# Side-chain replacements in a minibinder against small ubiquitin-related modifier

The target is small ubiquitin-related modifier from Fabales.

Target sequence: MATNSGPSQRDSTDEAAKINLKVKGQDGHGLFFRIKRDTQLMKLMTAFCERKETDYWSTRFLYNGQRITGKLTPDQLDMENGDEIDAMTYQTGGGCKILYCKASWHVKCI

Starting binder sequence: PPDLSEAELAHLAAFVMEEAGQDADNFLKKNRGKMSTDDLVKAFRDFLKKNGYADMLDLLAKKFGEKNLDRILKMIAQ

Folding the sequences together gives this model.
Amino acid sequence: MATNSGPSQRDSTDEAAKINLKVKGQDGHGLFFRIKRDTQLMKLMTAFCERKETDYWSTRFLYNGQRITGKLTPDQLDMENGDEIDAMTYQTGGGCKILYCKASWHVKCI
Amino acid sequence: PPDLSEAELAHLAAFVMEEAGQDADNFLKKNRGKMSTDDLVKAFRDFLKKNGYADMLDLLAKKFGEKNLDRILKMIAQ
């Protein structure tokens, strides 16, 4: 058995740069994701919506009770391994809810 | 991809503005009325790309097509 005194056989930097996150839907079932801390969360959010067959454009994500957007990264939110994100899909009764009608906009709703 | 309805355009326009937040509102307030709507759409798209929303724009274009993305941004810029 050859033993090298050089660097580790595994790149532990790659492992330390990734975290496991749980995304829990309204059905109570979660999905687990492993992403780099510098990756925009939109990648995780869209993958979640694809797997759950929910509409990304109608879903919002909460972390520690606060809404997060897809531009943010785990590093920017100081997320830790094993942290949880809640996903909430808007219920739309007529296709227009107050959630996407801004007070300063005159957007017509149907 | 098929043309989006007015309701679908409004829904997606609201999503974009909710995601882009105060910076998008400020950009539009500063530039609205200083150029044509078409020029403002172009400037706003560039603003979004520069401010970390390039992946969102790419996803919108991939999902709904470039024509519909332009229509969403035009609804915002009006």

All structures and binding outcomes here are computed predictions, and experiments might show otherwise.

(1) The starting binder is the first template, the best design so far. It receives N51T and L60W, where the N51 backbone hydrogen-bonds to target K71 and L60 rests against target W57. Predicted affinity drops sharply, and the variant is discarded. T51 only grazes target Q40 and K71, W60 still meets target W57, and binder H11 loses target W57 and S58. The bulky indole may shift the interface, although either replacement could be responsible.

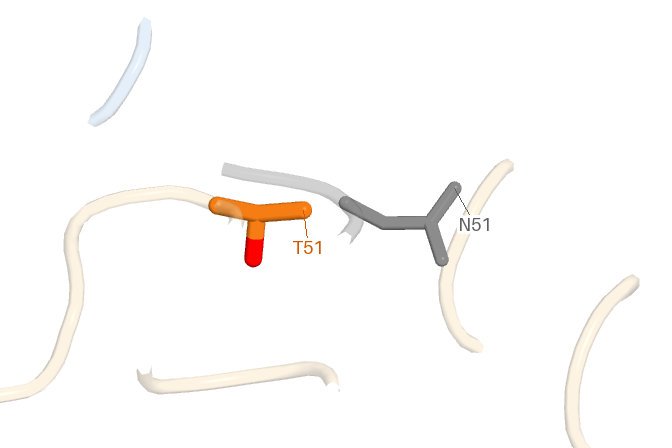
N51T, with the old side chain gray and the new one orange; target residues, blue in other close-ups, are too distant to appear. Each close-up shows one of several predicted models, with close polar atoms joined by dashes; the text goes by what most predictions agree on, which may be fewer bonds.

(2) L12Q replaces a helix 1 leucine that lies against target W57. Modelled recognition of the target is much poorer, so L12 stays. No reliable bound arrangement emerges, suggesting that a polar amide cannot substitute for leucine against the indole.

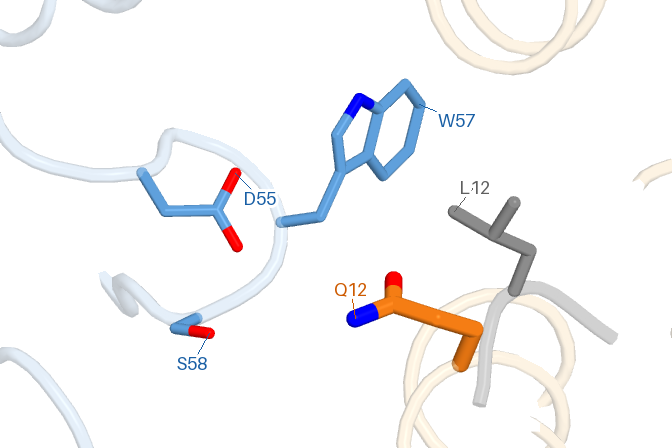
L12Q with target D55, W57 and S58.

(3) H11W and A13M alter helix 1, where H11 hydrogen-bonds to target S58 and the W57 backbone, and A13 touches target W105. The variant underperforms the template in predicted binding and is dropped. W11 keeps the backbone bond and touches target S58, Y90, T92, I98 and V107, while M13 stays on target W105. Losing the serine hydrogen bond, or crowding at binder position 13, may outweigh the broader packing.

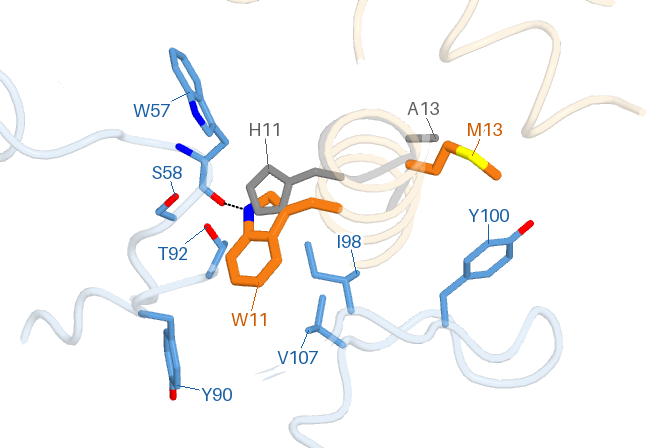
H11W and A13M with target W57, S58, Y90, T92, I98, Y100 and V107.

(4) E19M is paired with I76V. In helix 1, E19 forms a salt bridge with target R67, touches T69 and hydrogen-bonds to the G70 backbone; in helix 5, I76 contacts target W105. The pair is predicted to be highly detrimental to binding and is not kept. The binder cannot be placed with confidence, plausibly because methionine offers neither glutamate's charge nor its oxygens, though the shorter valine may contribute.

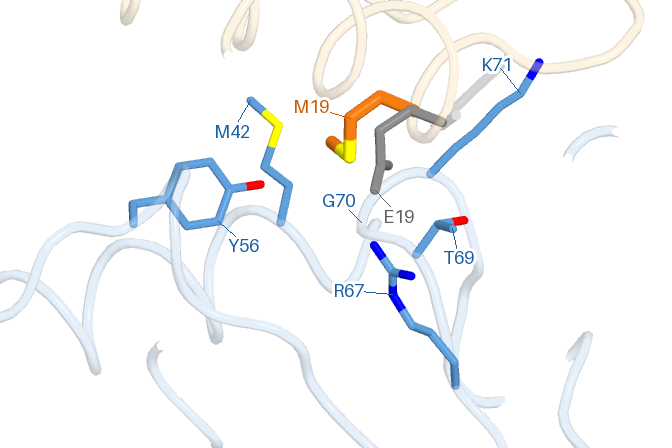
E19M with target M42, Y56, R67, T69, G70 and K71.

(5) E19K reverses the charge facing target R67, and D55E lengthens a binder helix 4 residue that touches target M42. Computed binding worsens greatly, leaving the template unchanged. There is no dependable complex to inspect, but repulsion between lysine and target R67 is a reasonable suspect.

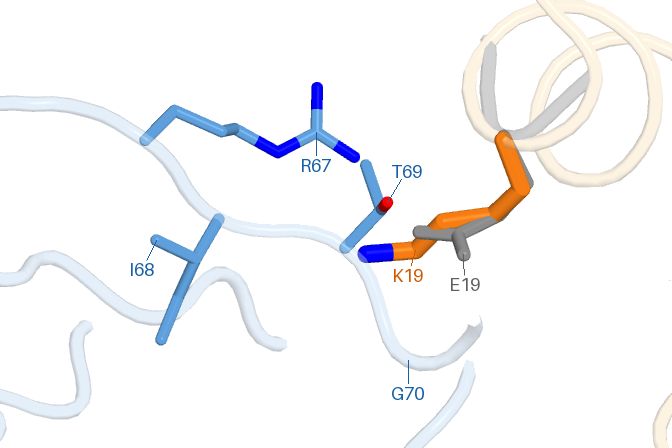
E19K, laid onto the earlier design's pose, with target R67, I68, T69 and G70.

(6) A14H replaces a helix 1 alanine lying against target Y100 and W105, and F47M changes a helix 3 residue with no persistent target contact. Together they tighten predicted binding, and the variant becomes the template. H14 hydrogen-bonds to target R60 and touches Y100 and V107. M47 makes no lasting contact, while binder M56 now reaches target M42. The gain could reflect the histidine's contacts, repacking around M47, or both.

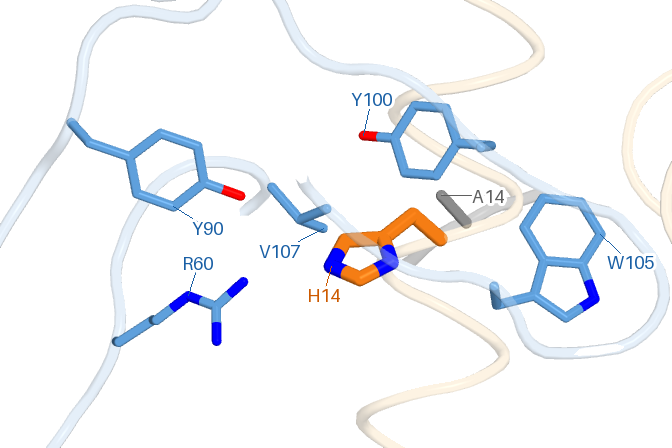
A14H with target R60, Y90, Y100, W105 and V107.

(7) L60F and F64S change two helix 4 residues that both lean on target W57. Predicted affinity goes down, and neither is retained. F60 maintains the contact but S64 does not, so the small polar serine probably leaves the indole less well covered.

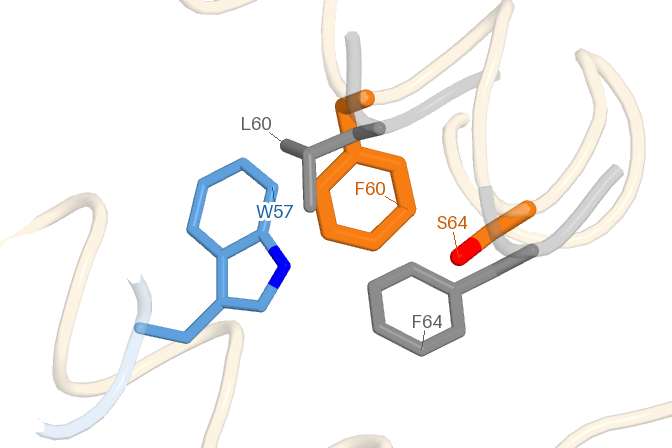
L60F and F64S with target W57.

(8) E6P in helix 1 and K49R in helix 3 replace residues that do not steadily engage the target. Modelled recognition is essentially unchanged, and the template stands. Neither new residue engages the target either, which likely explains the tolerance.

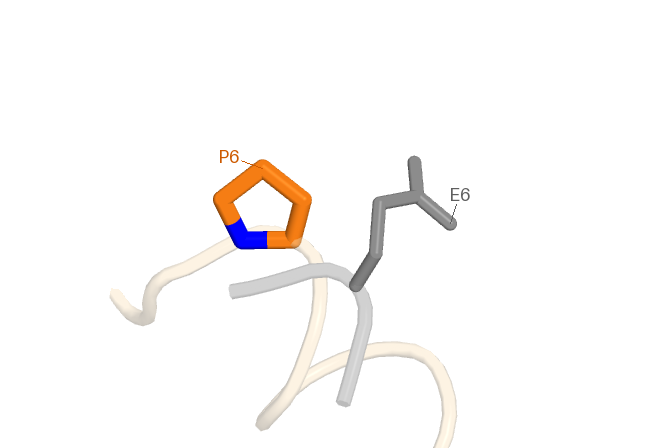
E6P, with no target residue near enough to draw.

(9) E18L replaces a helix 1 glutamate that forms salt bridges with target R60 and R67, while R32H changes a loop residue without a stable target partner. The variant roughly parallels the template in predicted binding and is not adopted. L18 lies against target R67 and bonds to it through the backbone, H32 brushes target K102, and binder M75 gains target Y100. These contacts may offset the lost salt bridges, or the bridges may contribute little.

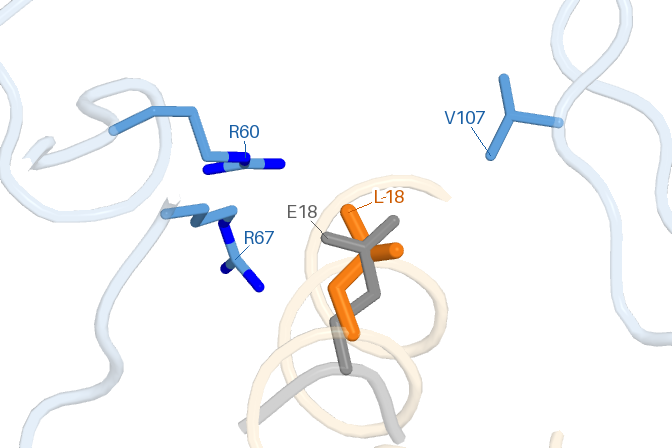
E18L with target R60, R67 and V107.

(10) L59I alters a helix 4 leucine nestled among target M42, Y56 and W57, and M75N replaces a helix 5 methionine that skims target K102 and W105. The pair is predicted to be detrimental to binding and is set aside. I59 trades target M42 for T46, and N75 has no lasting contact. Binder G52 and I76 also lose target Q40 and W105, respectively. Isoleucine's branching may fit less well, but the asparagine's effect cannot be separated.

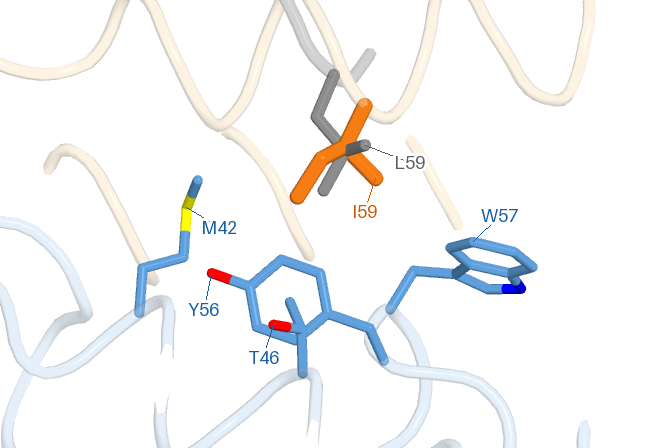
L59I with target M42, T46, Y56 and W57.

(11) E19W replaces the glutamate that engages target R67, T69 and G70, and R32Y changes the loop arginine that lacks a regular contact. Predicted binding worsens severely, and the template is kept. No trustworthy binding mode is found. As in variants 4 and 5, loss of the carboxylate is the likely cause, although each variant carries a second replacement.

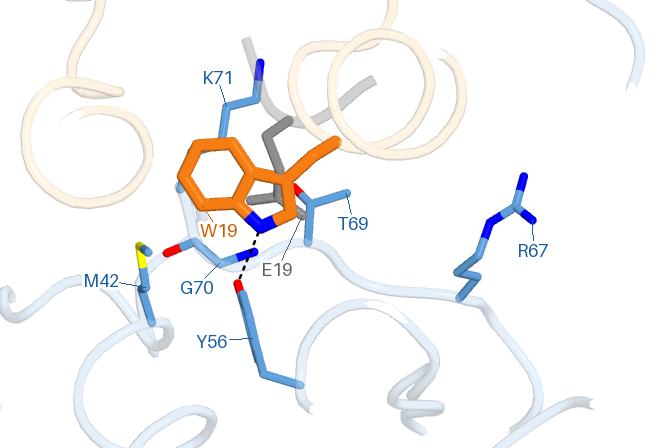
E19W with target M42, Y56, R67, T69, G70 and K71.

(12) H14A removes the histidine that bonds to target R60 and touches Y100 and V107, leaving binder M47 in place. The reversion approximately preserves predicted binding, and the template retains H14. A14 rests on target Y100 and W105, binder E18 gains a bond to the target V107 backbone, and binder M75 takes over from I76 against target W105. Histidine alone therefore seems not to explain variant 6, and M47 may help indirectly.

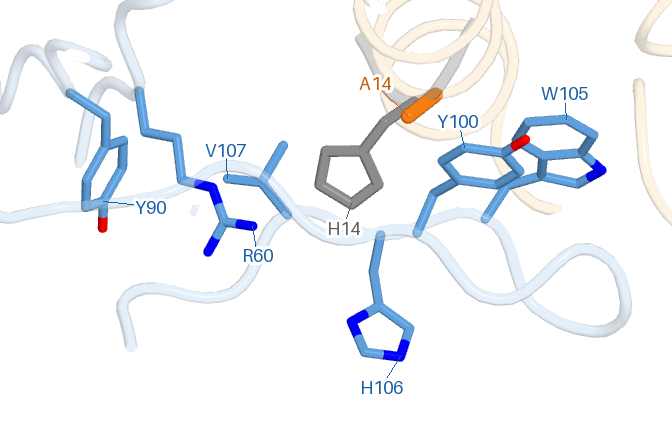
H14A with target R60, Y90, Y100, W105, H106 and V107.

(13) H11Y and F15L both fall in helix 1. H11 bonds to target W57 and S58 and now also touches Y90 and T92, while F15 sits against target Y56 and W57. Predicted affinity falls steeply, and the variant is rejected. Its placement on the target is uncertain. Leucine may cover the aromatic pair poorly, or tyrosine may be too large for its site.

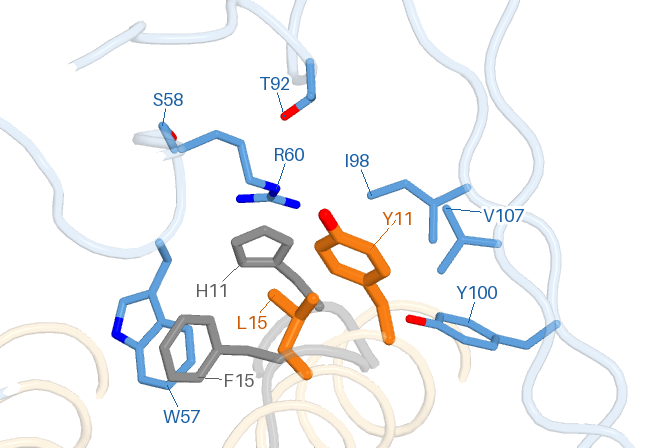
H11Y and F15L with target W57, S58, R60, T92, I98, Y100 and V107.

(14) H11K replaces the same histidine beside target W57 and S58, and E18Q neutralizes the glutamate paired with target R60 and R67. Modelled recognition is better, making this variant the template. K11 forms a salt bridge with target D55, and Q18 hydrogen-bonds to target R67. The flexible lysine plausibly supplies a useful charge pair while glutamine retains a polar contact, but this variant isolates neither.

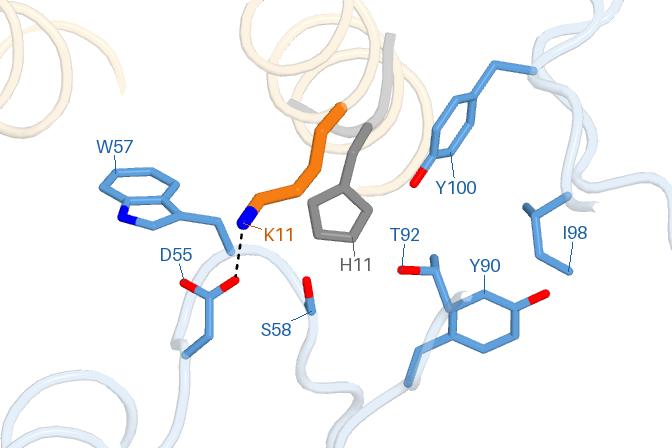
H11K with target D55, W57, S58, Y90, T92, I98 and Y100.

(15) A10M extends a helix 1 alanine that touches target Y100. The variant outperforms the template in predicted binding and succeeds it. M10 spans target Y100 and K102, binder H14 adds packing and a backbone hydrogen bond with target H106, and binder Q18 settles against target R67. Methionine probably covers surface that alanine cannot reach and may seat the helix more closely.

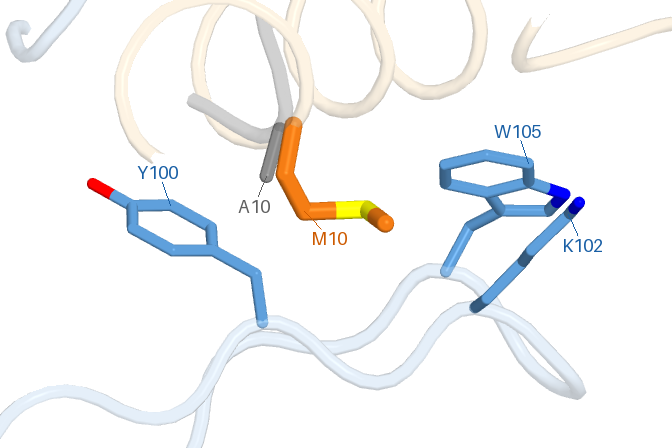
A10M with target Y100, K102 and W105.

(16) E8H changes a helix 1 residue without sustained target contact, and Q18E restores the charge where glutamine bonds to target R67 and the W105 backbone. The pair is predicted to be about neutral for binding and is not carried forward. H8 remains unengaged. E18 regains salt bridges with target R60 and R67 and contacts H106 and V107, but binder H14 loses target H106. These changes may cancel, and the result points to K11 as the likelier source of the gain in variant 14.

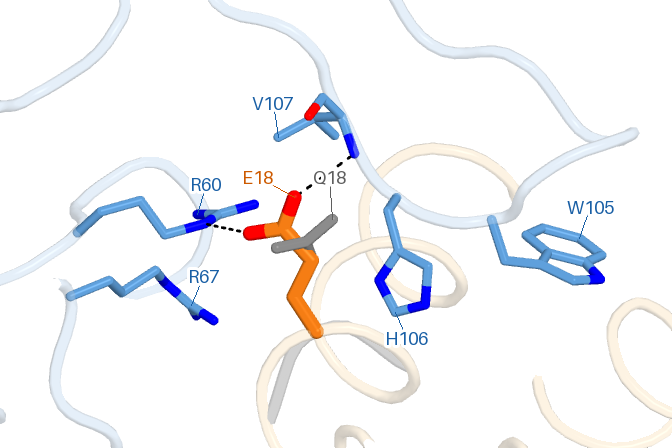
Q18E with target R60, R67, W105, H106 and V107.

The best design is variant 15, which carries A10M, H11K, A14H, E18Q and F47M. Its predicted binding is far better than that of the starting binder, and its interface is modelled with confidence.

Final sequence: PPDLSEAELMKLAHFVMQEAGQDADNFLKKNRGKMSTDDLVKAFRDMLKKNGYADMLDLLAKKFGEKNLDRILKMIAQ

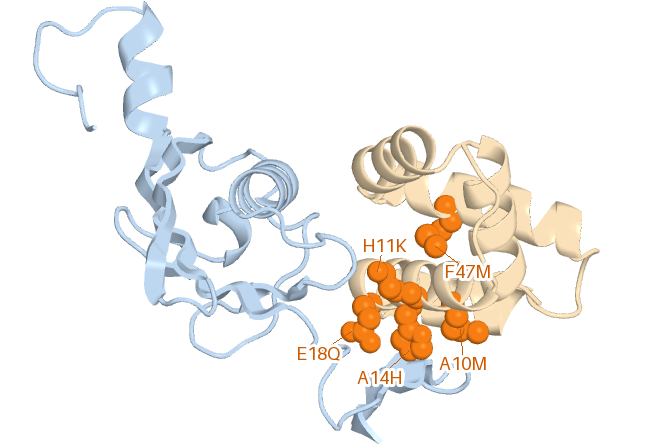
The final complex, with the target pale blue, the binder pale orange and side chains that differ from the start as orange spheres.

The predictions favor a binder that surrounds target W57 and neighboring Y56 and M42 with hydrophobic side chains, here L12, F15, L59, L60 and F64. The evidence is cleanest for L12, since the others change only in pairs. A second patch, around target Y100 and W105, favors a long nonpolar residue at binder position 10 and is also covered by binder A13, H14, M17 and I76.

Among the binder's polar positions, the predictions favor lysine at 11, within reach of target D55, and glutamate at 19, beside target T69 and the G70 backbone. Binder position 18 accepts glutamate, glutamine or leucine, and position 14 accepts histidine or alanine when M47 is present. Predicted binding is poorer in variants that put polar residues at binder positions 12 or 64, place large aromatics at 11, or give up E19.